# Minibinder design against a DUF1499 domain-containing protein from Gammaproteobacteria

Target sequence: MSTDAGSPQLRPCPRKPNCVSSKGRGKQYIEPLPGDEGTWERLPGVLEALSGVRIVEQTAETIRAEARTRVLRFVDDLDFVRDPEQGVIQVRSASRLGYSDLGVNRRRLETVRSELAKD

Starting binder: QNFPGLSPEEQIIAMAIQFFNEKDLNKMRDILYSARRYVIEKIEDEELKSDFLDELAEYFEAVENQ

The predicted pose of the binder on its target:
């Protein structure tokens, strides 16, 4: 995640099939999350409940988390940025290493979306 | 593949790095089979062996869903 002129923004996806983003195009695109206050307030709890996921930075408008595997210790970066003008939470999930993530980053964000939709 | 001078744990990690850099699904699958066989044969600690096998199973599932 990068911050530009005092307004936080998502880092772009590299051109590899191991990144999805709500600001991405084509196969890297994923829908943003609903941006209501209740969803934002519940998001940290949903993330911390996921196996291997730890929040590493949190502000009023941003959350950054890391997903790590147990023994092989690969890291995926998750970024969430509130976008009140569009009424959504912009999202990005990307692997640090490798070429393909075999859909893991998309599936993880869809799990987050599903958990947020409960109640 | 066998990388000289690595501990068994390091060898499995090197195979996993090869897996994530491979673009051919059949070769990816072959690497997973080799890694699983290596874990079964070389990791003596049962808890560690189980942890490696569980993580490899996730990669097998991911490849089969492609």
């Amino acid at each position: 995640m990068s911050t530009d002129a005092g307004s936080p923004q998502l880092r772009p996806c590299p051109r590899k099939p191991n990144c999805v983003s709500s600001k991405g195009r084509g196969k890297q695109y994923i829908e943003p999350l609903p941006g209501d206050e209740g969803t934002w307030e519940r998001l940290p709890g949903v993330l911390e409940a996921l196996s291997g996921v730890r929040i590493v930075e949190q502000t009023a408008e941003t959350i950054r988390a890391e997903a790590r595997t147990r023994v092989l210790r690969f890291v995926d970066d998750l970024d969430f940025v509130r976008d009140p003008e569009q009424g959504v939470i912009q999202v990005r999930s990307a692997s640090r290493l490798g070429y393909s993530d075999l859909g893991v980053n998309r599936r993880r964000l869809e799990t987050v979306r599903s958990e947020l939709a409960k109640d | 593949q066998n990388f000289p001078g690595l501990s068994p744990e390091e060898q499995i990690i090197a195979m996993a790095i090869q897996f994530f850099n491979e673009k051919d699904l059949n070769k990816m699958r072959d690497i997973l089979y080799s890694a699983r066989r290596y874990v079964i044969e070389k990791i003596e600690d049962e808890e560690l062996k189980s942890d490696f096998l569980d993580e490899l199973a996730e990669y097998f599932e991911a490849v089969e869903n492609q």

All structures and outcomes below were computed from models of the binding interface, and none was measured.

## Trial 1: Phe20Lys

Phe20Lys, in binder helix 1, gave a large predicted gain and became the parent. Like the phenylalanine, the lysine packed against target Phe74 and made a backbone-to-backbone hydrogen bond with target Tyr99, but it also reached target Leu97. Its flexible hydrocarbon stem may fit between these nonpolar residues while leaving the charged tip in water. Elsewhere, binder Glu55 traded a hydrogen bond with target Thr69 for one with the backbone of target Arg70, and binder Tyr59 gained contact with target Phe74.

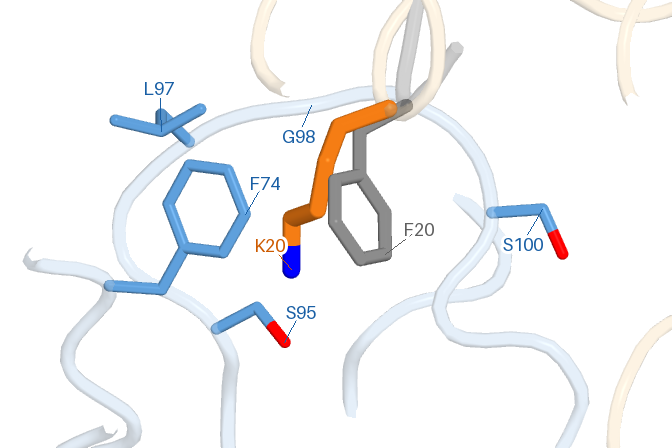
Phe20Lys near target Phe74 and Leu97, with the old side chain in gray, the new one in orange and target residues in blue. In every panel, a dashed line is a polar contact in that particular model; the text follows the consensus of the predictions, so the two can differ.

## Trial 2: Ala16Gly, Met28Phe, Val63Ala

With Ala16Gly, Met28Phe and Val63Ala together, the design was expected to be a much weaker binder, so the parent stayed. Ala16 in helix 1 had rested on target Leu72 and Phe74, whereas glycine only grazed Phe74. Position 28 in helix 2 still met target Leu102, and position 63 in helix 3 remained marginal. This trial alone could not assign the blame.

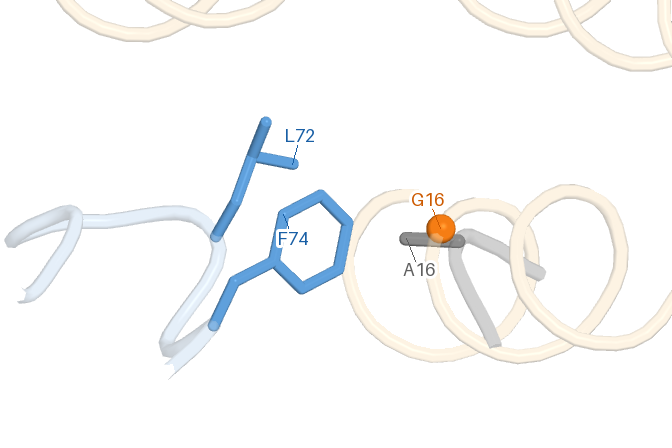
Ala16Gly beside target Leu72 and Phe74.

## Trial 3: Lys42His

Lys42His was predicted to be harmless but no real improvement, and it was not kept. Neither side chain at this helix 2 position made lasting contact with the target, which probably explains the indifference.

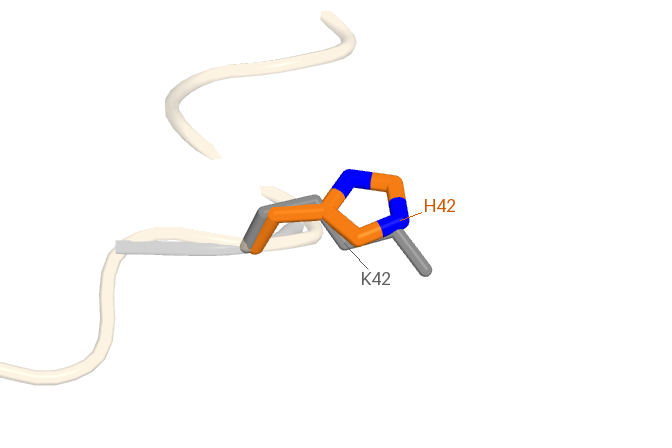
Lys42His, with no target residue near enough to draw.

## Trial 4: Glu55Leu, Ala62Leu

Pairing Glu55Leu with Ala62Leu, both in helix 3, produced a large predicted loss and was rejected. Glu55 had hydrogen-bonded to the backbone of the target's Arg70–Leu72 loop. A leucine side chain cannot do that, and it only packed against target Thr69 and Leu72. Leu62 extended the alanine's contact with target Leu102 to include Val104, so the lost hydrogen bonds seemed the likelier cause.

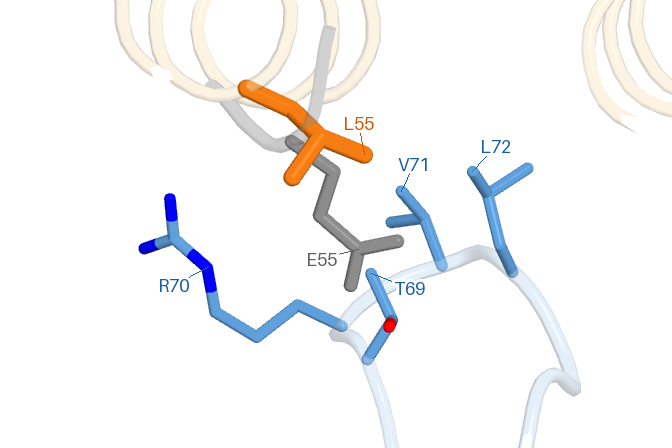
Glu55Leu beside target Thr69, Arg70, Val71 and Leu72.

## Trial 5: Ile13Trp, Glu55Tyr

Ile13Trp and Glu55Tyr were jointly predicted to be very harmful and were dropped. No reliable binding arrangement emerged, so the new contacts were unknown. In the parent, Ile13 of helix 1 lay against target Leu72 and Arg73, and Glu55 held the target's Arg70–Leu72 loop. Bulky rings may have crowded that loop.

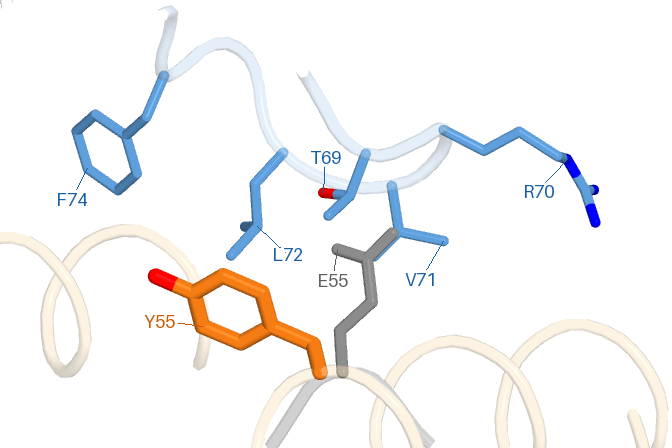
Glu55Tyr with target Thr69 through Leu72 and Phe74.

## Trial 6: Glu9Leu, Lys23Tyr, Phe52Ile

The combination of Glu9Leu, Lys23Tyr and Phe52Ile was expected to hurt badly and was discarded. Leu9 in helix 1 brushed target Val71, and loop residue 23 stayed on target Tyr99. In helix 3, Phe52 had covered target Val71 and Leu72, but the shorter isoleucine reached only Val71. Binder Ile13 and Ala16 also lost target Leu72, suggesting a disturbed hydrophobic cluster despite new contacts elsewhere.

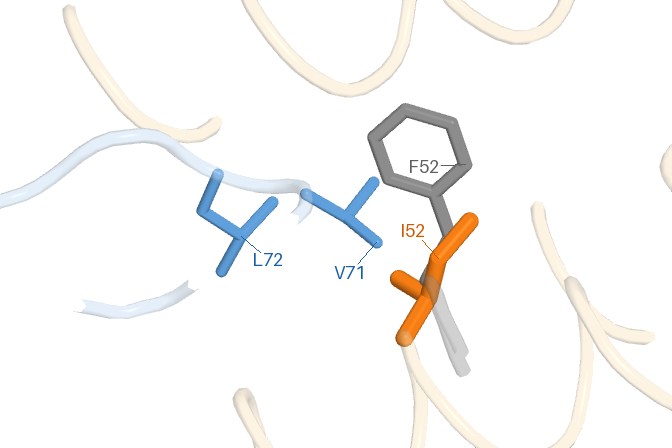
Phe52Ile beside target Val71 and Leu72.

## Trial 7: Ile17Val, Tyr59Leu

Ile17Val with Tyr59Leu was predicted to be helpful, and the pair passed into the new parent. Shortening residue 17 in helix 1 removed its contact with target Phe74, while Leu59 in helix 3 packed against target Leu72 and Phe74 as the tyrosine had. The contacts did not explain the gain, though smaller side chains might have let the helices settle more comfortably around Phe74.

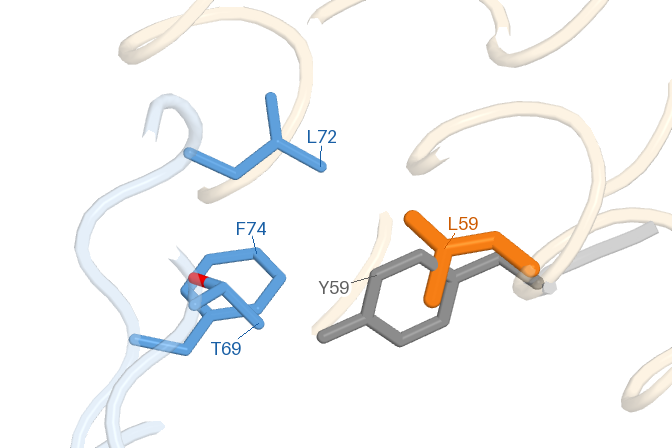
Tyr59Leu near target Thr69, Leu72 and Phe74.

## Trial 8: Ala16Gly, Lys23Arg, Ala62Leu

Introducing Ala16Gly, Lys23Arg and Ala62Leu gave a design expected to be a stronger binder, and all three were carried forward. Gly16 gave up most of the alanine's packing, and Arg23 lay against target Tyr99 as the lysine had. Leu62 added target Val104 to the existing Leu102 contact, plausibly burying more hydrophobic surface, although no mutation was isolated. Gly16 and Leu62 had each appeared in a rejected design, so a losing combination need not rule out its members.

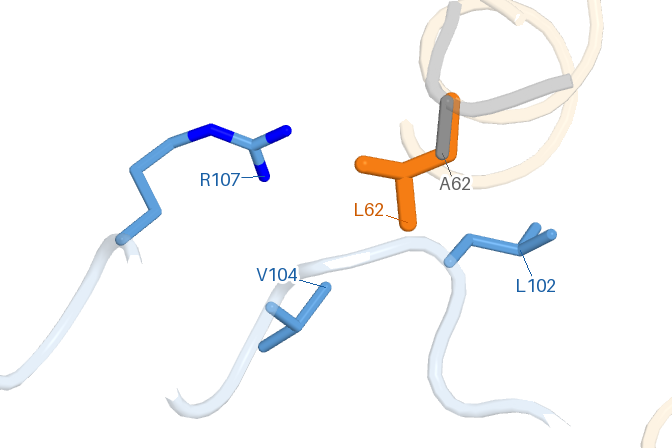
Ala62Leu near target Leu102, Val104 and Arg107.

## Trial 9: Val17Ile, Met28Trp, Val63Gln

A large predicted loss followed Val17Ile, Met28Trp and Val63Gln, leaving the parent unchanged. Val17 had by now settled against target Leu97, while isoleucine only skimmed that residue and target Phe74. Trp28 touched target Ser100 as well as Leu102, and position 63 stayed peripheral. The rigid indole may have fitted poorly despite its wider contact.

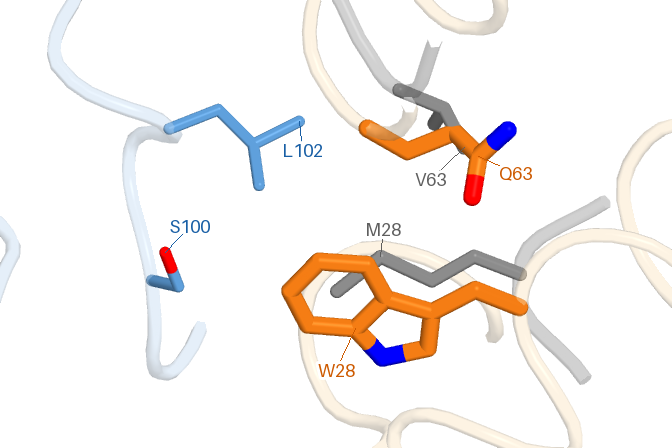
Met28Trp and Val63Gln near target Ser100 and Leu102.

## Trial 10: Leu59Ile

Leu59Ile was expected to hurt and was not adopted. Leucine packed against target Phe74, but its isomer made only glancing contact with Phe74 and Leu72, perhaps because branching nearer the backbone put its bulk in the wrong place. Binder Gln66 also lost its hydrogen bond to the backbone of target Leu102. A new salt bridge from binder Glu47 to target Arg70 evidently did not compensate.

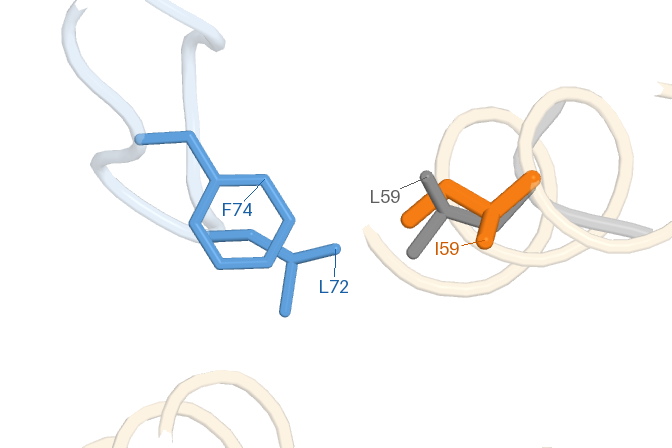
Leu59Ile beside target Leu72 and Phe74.

## Trial 11: Lys20Leu, Phe52Met

Lys20Leu plus Phe52Met was set aside as a much weaker predicted binder. Leu20 preserved the lysine's contacts but lacked its charge. Met52 kept target Val71 and lost Leu72, as isoleucine had, and binder Asp51 and Glu55 each lost some packing on the same loop. The contacts pointed to position 52, but either mutation could have contributed.

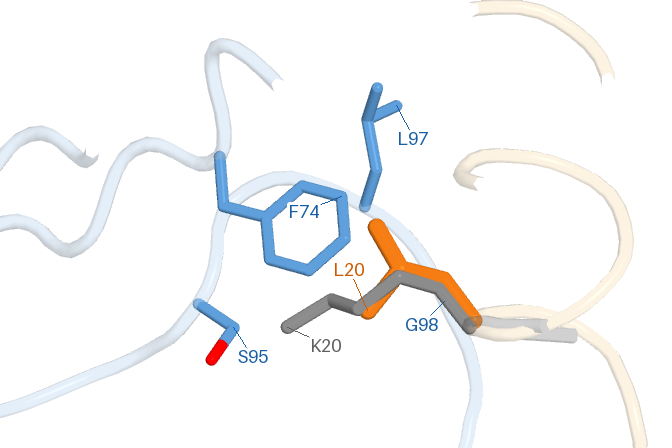
Lys20Leu near target Phe74, Ser95, Leu97 and Gly98.

## Trial 12: Met28Phe, Asp51Glu, Phe52Leu

Met28Phe, Asp51Glu and Phe52Leu together were predicted to be very harmful and were rejected. The complex could not be modelled with confidence. In the parent, Met28 met target Leu102, while Asp51 in helix 3 formed a salt bridge with target Arg70 and Phe52 covered target Val71 and Leu72. Disturbing both target loops at once may have been too much.

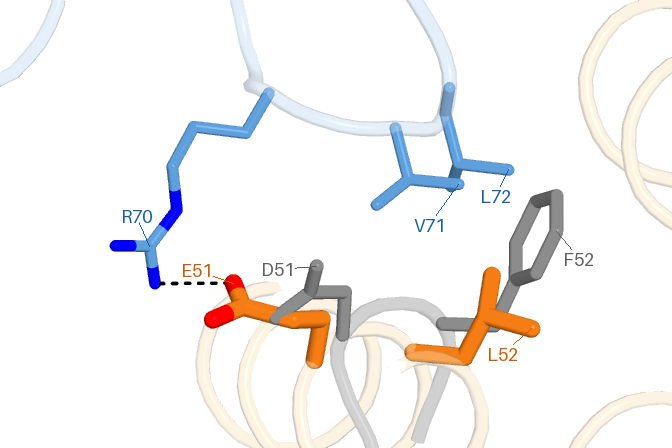
Phe52Leu and Asp51Glu beside target Arg70, Val71 and Leu72.

## Trial 13: Phe52His, Leu62Met

Phe52His with Leu62Met brought a large predicted loss, and neither was kept. Met62 retained the leucine's contacts with target Leu102 and Val104. His52 lost target Leu72, and binder Asp51 slipped off target Val71. A smaller, more polar ring was probably a poor cover for this hydrophobic pair.

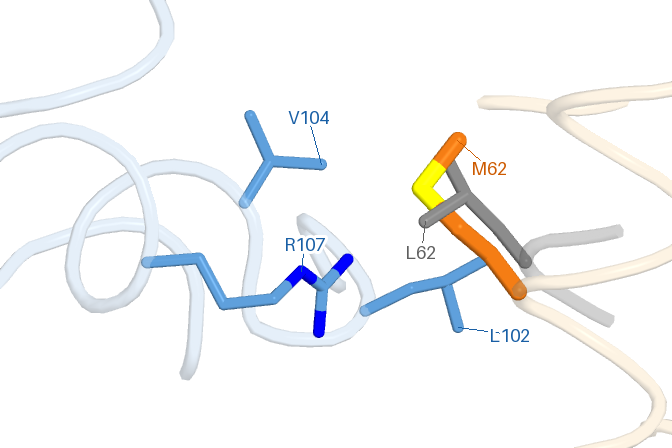
Leu62Met near target Leu102, Val104 and Arg107.

## Trial 14: Asp51Glu, Glu55Leu

The parent also outlasted Asp51Glu and Glu55Leu, a pair expected to hurt severely. Glu51 still touched target Val71 but lost the salt bridge to target Arg70. Leu55 kept the packing on target Thr69, Val71 and Leu72 without the hydrogen bonds to the loop backbone. Nonpolar contact alone appeared insufficient here.

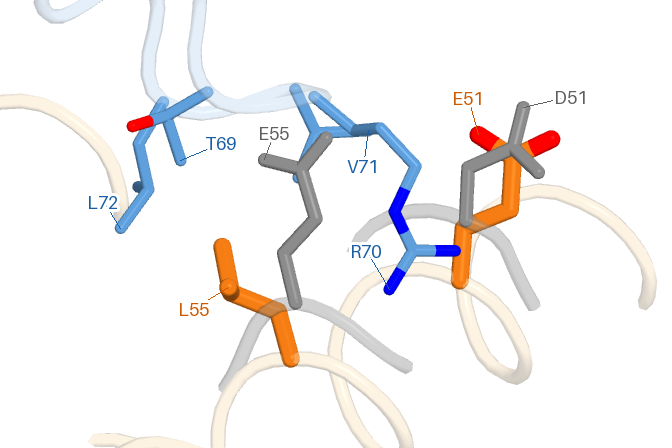
Glu55Leu and Asp51Glu beside target Thr69 through Leu72.

## Trial 15: Lys20His

On its own, Lys20His was predicted to be very harmful, so the lysine stayed. Histidine kept target Phe74 and the backbone hydrogen bond with target Tyr99 but missed target Leu97. Binder Leu59 lost target Phe74, and binder Gln66 lost its hydrogen bond to target Leu102. The short, mostly uncharged ring seemed unable to stand in for lysine's long, charged chain.

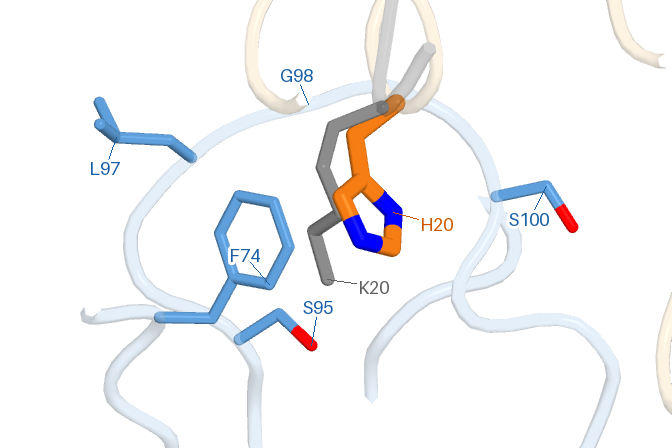
Lys20His near target Phe74, Leu97 and Gly98.

## Trial 16: Lys20Asp, Glu55Lys

The charge reversals Lys20Asp and Glu55Lys were discarded after a large predicted loss. No trustworthy model of the complex resulted. Aspartate lacks the long stem that lay on target Phe74 and Leu97, and a lysine side chain cannot accept hydrogen bonds from the target's Arg70–Leu72 backbone as glutamate can. Either could have been responsible.

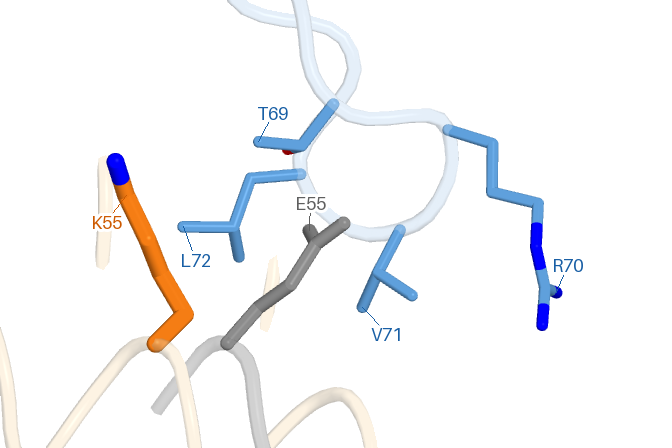
Glu55Lys beside target Thr69 through Leu72.

## Trial 17: Met28Phe

Met28Phe alone made the design a much weaker predicted binder and was not retained. Both side chains packed against target Leu102, so the contacts gave no explanation. Every design with an aromatic residue here had fared poorly, suggesting that methionine's slim, flexible shape mattered. This mutation might also account for much of the loss in trials 2 and 12.

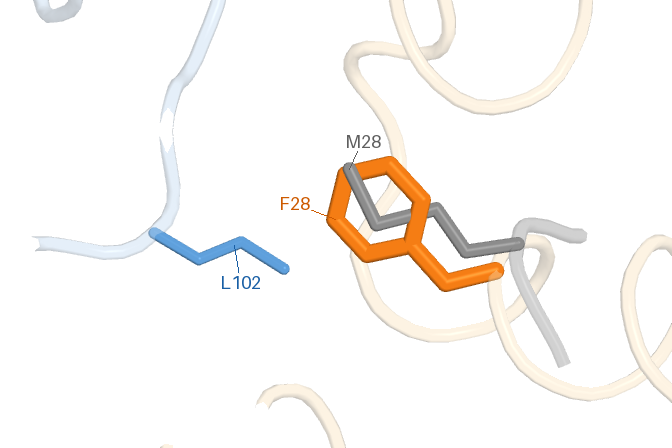
Met28Phe beside target Leu102.

## Trial 18: Lys20Phe, Asp51Glu, Leu62Lys

Lys20Phe, Asp51Glu and Leu62Lys were together expected to be very harmful, and the parent stood. Restoring Phe20 gave up target Leu97, and binder Leu59 lost target Phe74, mirroring trial 1. Glu51 kept the salt bridge to target Arg70 this time. Lys62 still met target Leu102 and Val104 but brought a charge to that nonpolar patch. The reversion was the best-supported suspect.

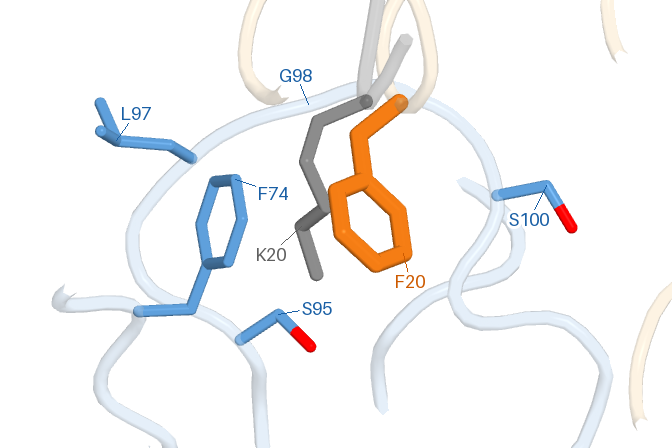
Lys20Phe near target Phe74, Leu97 and Gly98.

## Final design

The best design came from trial 8 and was predicted to be a much stronger binder than the start, with a confidently modelled interface. It carried Ala16Gly, Ile17Val, Phe20Lys, Lys23Arg, Tyr59Leu and Ala62Leu.

Final binder: QNFPGLSPEEQIIAMGVQFKNERDLNKMRDILYSARRYVIEKIEDEELKSDFLDELAELFELVENQ

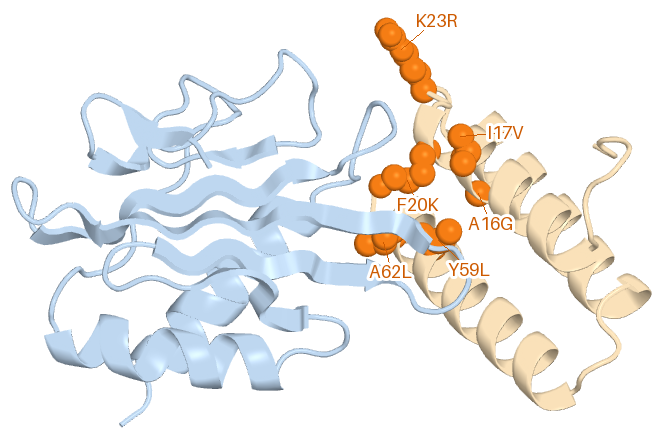
The final complex, with the target in pale blue, the binder in pale orange and side chains that differ from the start as orange spheres.

## What the predictions favor

At the target's Arg70–Leu72 loop, the predictions favored binder Glu55 for backbone hydrogen bonds, Asp51 for a salt bridge to Arg70, and Phe52 to cover Val71 and Leu72. Every design that replaced one of these did much worse, though always with other mutations present.

Around target Phe74, Leu97 and Tyr99, the clearest preference was for a long, flexible lysine at binder position 20, supported by leucine at 59, valine at 17 and arginine at 23. Target Leu102 and Val104 were best served by flexible or aliphatic hydrophobic residues, Met28 and Leu62, with binder Gln66 bonding to the Leu102 backbone.

The predictions argued against rings at binder positions 20 and 28, isoleucine at 59, smaller side chains at 52 and losing the carboxylate at 55. Side-chain shape appeared to matter more than added bulk.